Antibody Fv mutants against the NlpC/P60 domain of Listeria grayi p60

The target is the NlpC/P60 domain of the probable endopeptidase p60 from Listeria grayi. The site consists mostly of loops, in which aromatic side chains sit among glycines, small polar residues and a few charges.

Target sequence: SASFSALYAEAKKHLGKPYTWGARGPSTFDCSGFTSYVFNQVGLSLSGNSATQYANSTKISESQAQPGDLVFFNYGSGIAHVGIYIGGGQMIDAQDNGVSIDNIHGNGWGQYLVGFGRV

Starting Fv: VH: QVQLVQSGAEVKKPGSSVKVSCKASGYSLLGHYISWVRQAPGQGLEYLGIIFIFFGTANYNEKFKGRVTITADKSTSTAYMELSSLRSEDTAVYYCARVGYDEDDTTYSITVWGQGTMVTVSS VL: DVVMTQSPLSLPVTLGQPASISCRSSQSLLDSDGNTYLYWFQQRPGQSPRRLIYKVSNRDSGVPDRFSGSGSGTDFTLKISRVEAEDVGVYYCMQTLDGSITFGQGTKLEIK

The structures and binding effects described here are all computed and would have to be verified by experiment. Fv residues carry the prefix H: (heavy) or L: (light) and are numbered sequentially along each chain; target residues have no prefix. Each mutant is made from, and compared with, the best design so far, called the baseline.

In the starting model, target W21 is surrounded by H:Y33, H:I50, H:V99, H:Y108, L:T96 and L:I101. The phenylalanines of CDR-H2 cover the region around Y75 and D96, and L:D31 forms a salt bridge with R24.

The mutant H:F55R/H:V99N/L:Y37L/L:D98Q is predicted to improve binding greatly and becomes the baseline. In CDR-H2, H:F55 lies against H81, Q95, D96 and W109; arginine keeps the latter two, hydrogen-bonds to Y75 and brings a positive charge beside the acidic D96. In CDR-L3, L:D98 only grazes G22, whereas glutamine hydrogen-bonds to the backbone of R24 and G25. H:N99 contacts W21 as valine does, and neither residue at L:37 has a steady target contact. The new polar contacts plausibly explain the gain, although no single mutation can be credited.

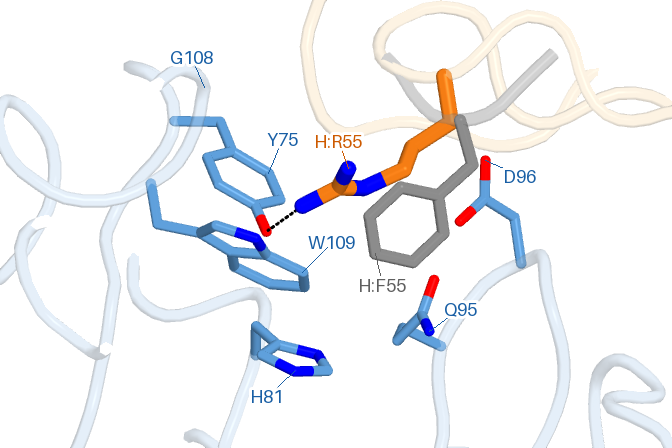
H:F55R is shown with the old side chain in gray, the new one in orange and target residues, including Y75, D96 and W109, in blue. Each close-up shows one of several predicted models, with close polar atoms joined by dashes; the text counts only contacts that most of the models share.

H:Y27L/H:N59Y is inferior by the score. Position H:27 makes no stable target contact in either form, and H:59 in CDR-H2 trades marginal contact with Y19 and T20 for marginal contact with Y19 and D96. The Fv shifts, and H:R55 loses its bond to Y75 while gaining a salt bridge with D96. The larger tyrosine may be hard to accommodate, or H:Y27 may support its own loop.

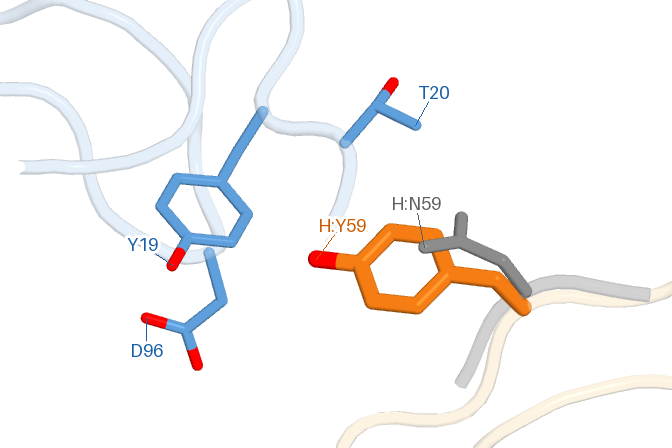
H:N59Y is shown with target Y19, T20 and D96.

With H:H32Y/L:Q98D, predicted affinity is lower. Tyrosine in CDR-H1 still rests against S77 but lacks the histidine's hydrogen bond to it. L:D98 keeps the bond to the R24 backbone and loses that to G25, perhaps because aspartate is shorter than glutamine and its side chain cannot donate a hydrogen bond.

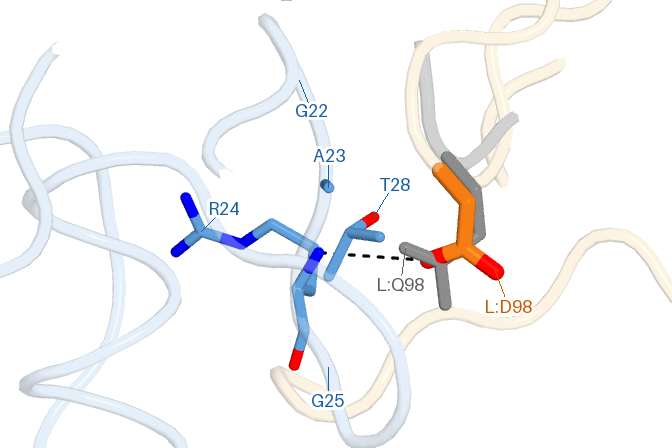
L:Q98D is shown beside target G22, A23, R24 and G25.

H:F54A/H:N99V/L:T96R/L:Q98D is predicted to impair binding. H:A54 retains Y75 but no longer reaches Y112, and L:D98 makes neither of the glutamine's backbone bonds. H:V99 and L:R96 both remain against W21, although arginine brings bulk and charge into a largely nonpolar cluster. These effects cannot be separated here.

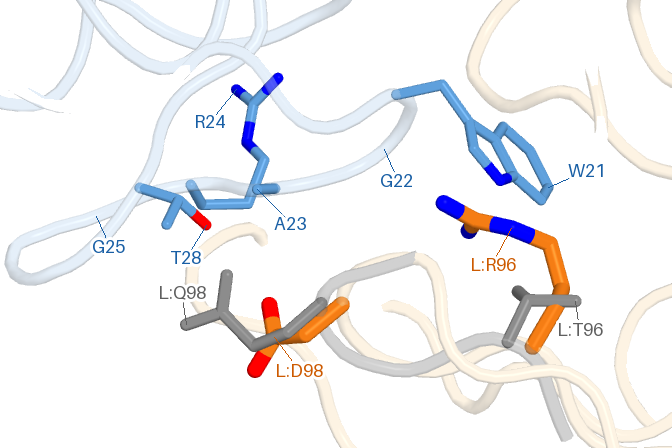
L:Q98D and L:T96R are shown with the target loop from W21 to G25.

The CDR-H3 mutant H:T106Y/H:S109M has lower predicted affinity. Methionine packs against W21, which serine only brushes, while H:106 moves its faint contacts from G48, N49 and T52 to G22 and R24. The binding orientation changes, taking L:D33 away from S47 and G48 and removing the packing of H:H32 against S77. Extra contact with W21 apparently does not offset these losses.

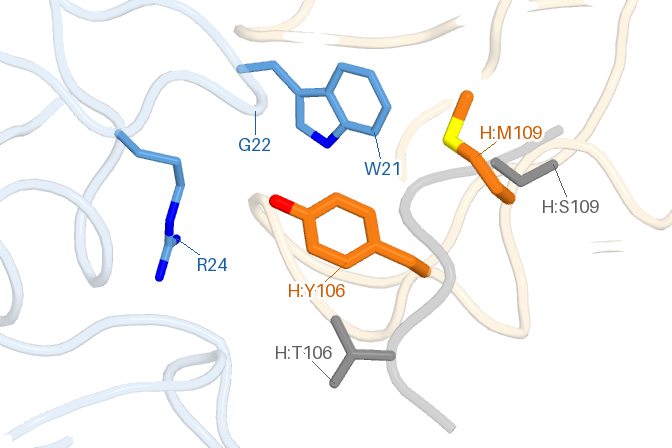
H:T106Y and H:S109M are shown with target W21, G22 and R24, the old Fv overlaid on the new pose.

H:F54A/H:N99I leaves predicted affinity essentially unchanged, and the baseline stands. Alanine again keeps Y75 and gives up Y112, while isoleucine takes the place of asparagine against W21. New packing of H:L30 and H:R55 on Y75 may compensate for the missing ring. Neither the phenyl group nor the amide appears essential.

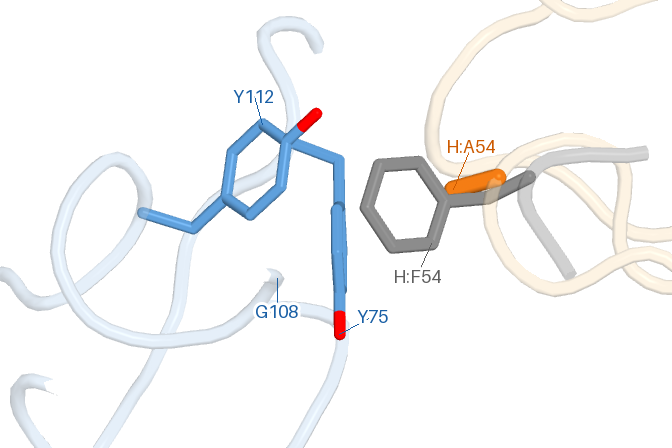
H:F54A is shown with target Y75, G108 and Y112.

H:H32Y/H:Y101N is superior by the score, and both mutations are carried forward. In CDR-H3, H:Y101 hydrogen-bonds to D30 and contacts N49; asparagine bonds instead to the backbone of S77, and neighboring H:D102 now packs against N49. H:Y32 touches S77 without the histidine's hydrogen bond. Because H:H32Y also occurs in an inferior mutant, H:N101 is a plausible source of the gain, but the differing partner mutations leave this open.

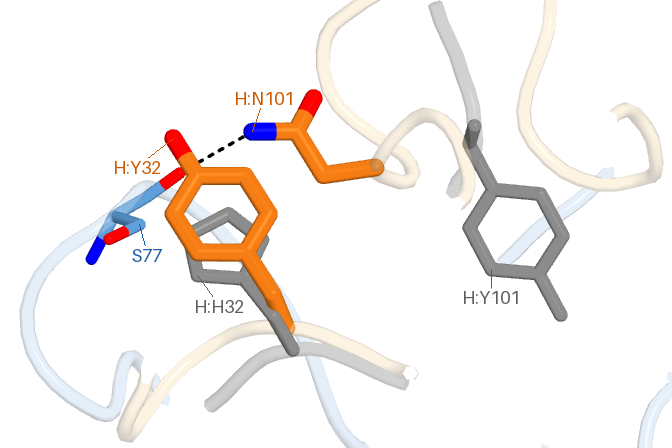
H:Y101N and H:H32Y are shown with target S77, the old Fv overlaid on the new pose.

For H:Y33S/H:R55H/H:T57R/H:E103M, predicted affinity is far lower. The mutant cannot be placed reliably on the target, so only the old contacts are informative. In the baseline, H:Y33 bonds to Y19 and lies against W21, H:R55 and H:T57 both make polar contacts with D96, and H:E103 touches G78 and bonds to the I79 backbone. Altering all of these probably removes too much of the interface at once.

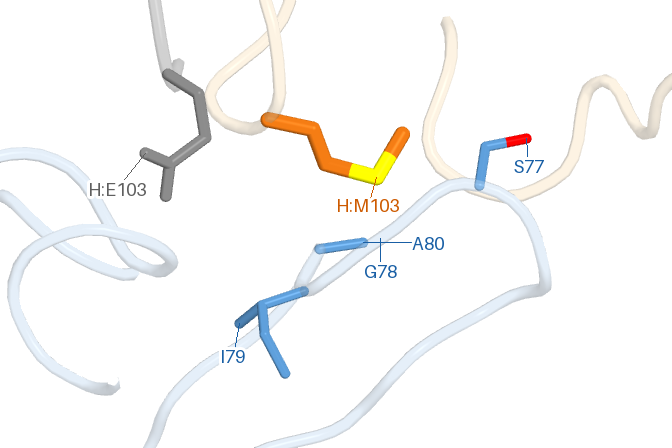
H:E103M is shown with target S77 to A80, the old Fv overlaid on the new pose.

H:Y33F/L:I101D is predicted to impair binding severely, again with no reliable model of the complex. Phenylalanine lacks the hydroxyl with which H:Y33 can bond to Y19. Aspartate replaces an isoleucine that lies against W21, and burying a carboxylate beside an indole is generally costly. Either change could be responsible.

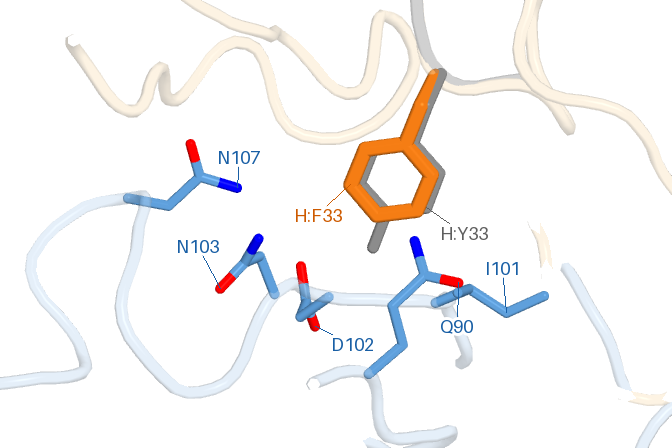
H:Y33F is shown with target Q90, I101, D102, N103 and N107, the old Fv overlaid on the new pose.

H:N99I/L:T96L is far inferior by the score. H:I99 maintains contact with W21, but leucine in CDR-L3 loses the threonine's contact with that ring, and H:Y108 leaves it as well. Since H:N99I is tolerated in an earlier mutant, the likelier cause is a leucine too large for the cluster around W21.

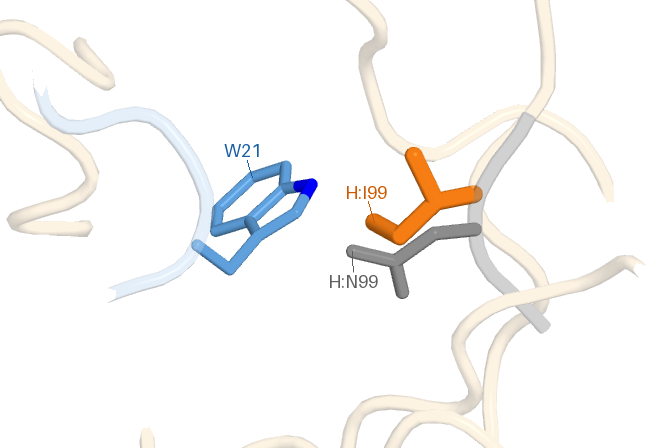
H:N99I is shown with target W21.

H:N99I/L:T96S is level with the baseline by the score and is not adopted. H:I99 again lies against W21, and serine makes only glancing contact where threonine packs. This mutant differs from the preceding one only at L:96, which ties that large predicted loss to leucine. The position seems to accept a smaller side chain more readily than a larger one.

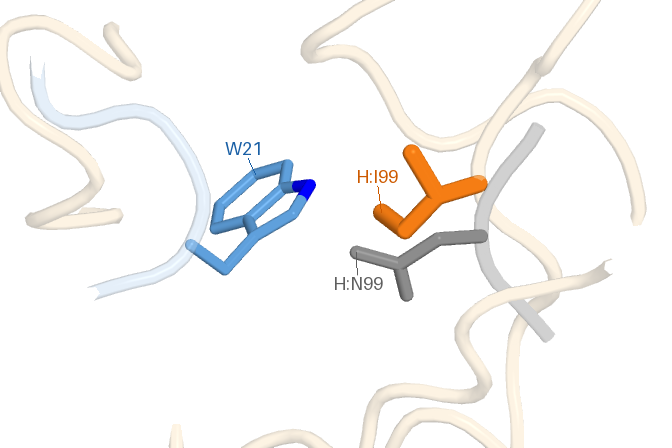
H:N99I is shown beside the target's W21.

H:F54I/H:D102I has no clear effect on predicted binding, so the baseline is retained. H:I54 contacts Y75 and Y112 as phenylalanine does. H:I102 gives up the aspartate's hydrogen bonds to N49 and S50 and only skims the surface. New contacts from H:E103 to W21 and A80 may make up the difference.

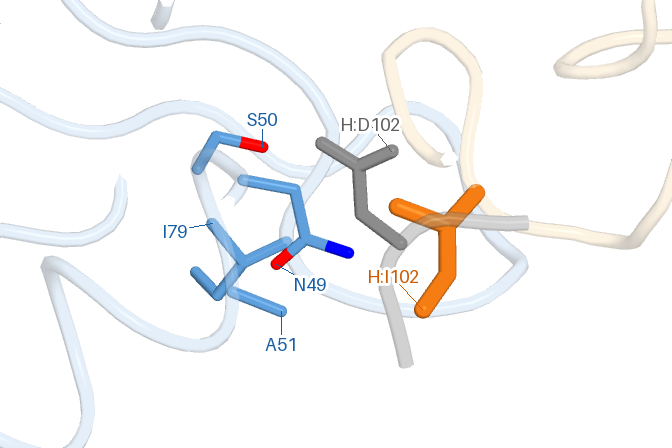
H:D102I is shown with target N49, S50, A51 and I79.

With L:D60A/L:Q98D, predicted affinity is much lower, and no dependable binding geometry emerges. L:D60 in CDR-L2 has no persistent target contact in the baseline, whereas L:Q98 bonds to the R24 and G25 backbone. The direction agrees with the other mutants carrying L:Q98D, but the contacts do not explain the size of the loss.

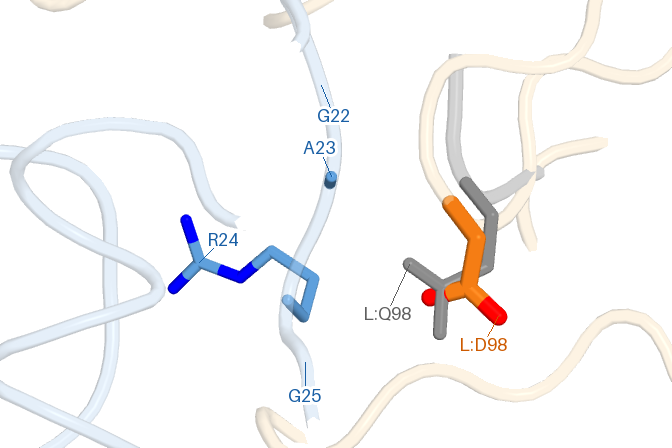
L:Q98D is shown with target G22 to G25.

H:F54A/H:A58I is predicted to improve binding and becomes the baseline. H:A54 keeps Y75 and loses Y112, and neither residue at H:58 has a steady target contact. Nearby in CDR-H2, H:T57 gains contact with Y19, and H:R55 packs against Y75 instead of hydrogen-bonding to it. Earlier mutants with H:F54A show no gain, so isoleucine may help indirectly by adjusting the loop, although it is not tested alone.

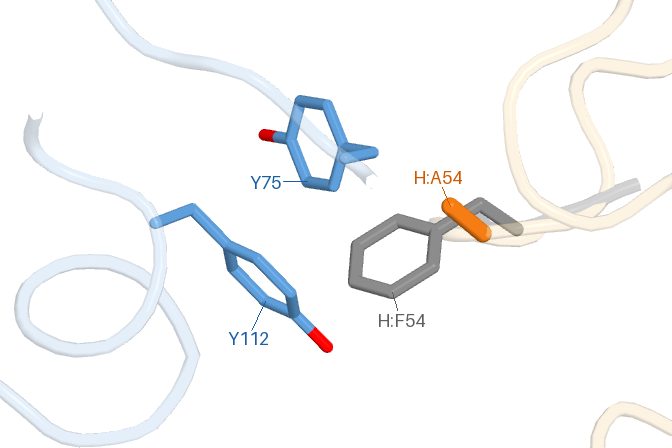
H:F54A is shown with target Y75 and Y112.

H:R55W/H:N99L is probably inferior by the score and is not kept. Tryptophan contacts Y19, H81, Q95 and D96 and bonds to Y75, but it forfeits the arginine's salt bridge with D96, its bond to the G108 backbone and its contact with W109. H:L99 stays against W21. If the loss is real, it suggests that a positive charge suits this patch better than a broad aromatic surface.

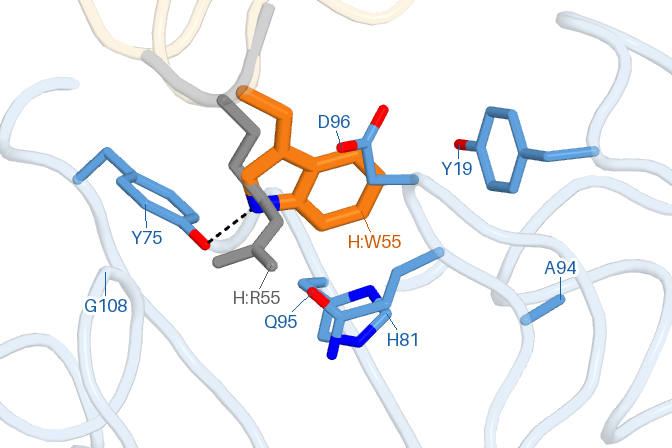
H:R55W is shown with target Y19, Y75, H81, Q95 and D96.

The best design overall carries H:H32Y/H:F54A/H:F55R/H:A58I/H:V99N/H:Y101N/L:Y37L/L:D98Q. Its predicted affinity is far higher than that of the starting Fv, and its interface is modelled with confidence.

Final Fv: VH: QVQLVQSGAEVKKPGSSVKVSCKASGYSLLGYYISWVRQAPGQGLEYLGIIFIARGTINYNEKFKGRVTITADKSTSTAYMELSSLRSEDTAVYYCARNGNDEDDTTYSITVWGQGTMVTVSS VL: DVVMTQSPLSLPVTLGQPASISCRSSQSLLDSDGNTLLYWFQQRPGQSPRRLIYKVSNRDSGVPDRFSGSGSGTDFTLKISRVEAEDVGVYYCMQTLQGSITFGQGTKLEIK

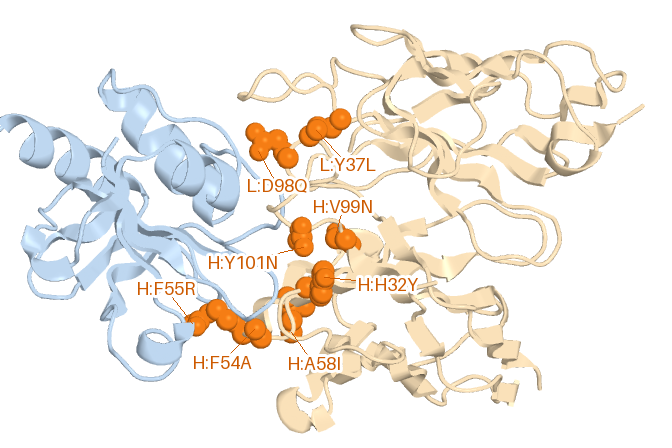
The whole final complex is shown with the target in pale blue, the Fv in pale orange and the side chains that differ from the start as orange spheres.

Against this target, the predictions favor a close-fitting, uncharged enclosure for W21, built from H:Y33, H:I50, H:Y108, L:I101, a small threonine or serine at L:96, and asparagine or isoleucine at H:99. Around it, they favor polar groups matched to the target's loops: the H:Y33 hydroxyl toward Y19, arginine at H:55 beside D96, and glutamine at L:98 along the R24 and G25 backbone. The best model also pairs L:D33 with R24, places H:F52 on Y75 and H:Y32 on S77, and engages N49, S50 and I79 through CDR-H3. Asparagine at H:101 and isoleucine at H:58 accompany predicted gains, while H:54 needs no aromatic ring.

The predictions argue most directly against leucine at L:96. On the weaker evidence of combined mutations, they also disfavor arginine there, aspartate at L:98 or L:101, replacement of H:Y33, aromatic residues at H:55, and added bulk at H:59, H:106 or H:109.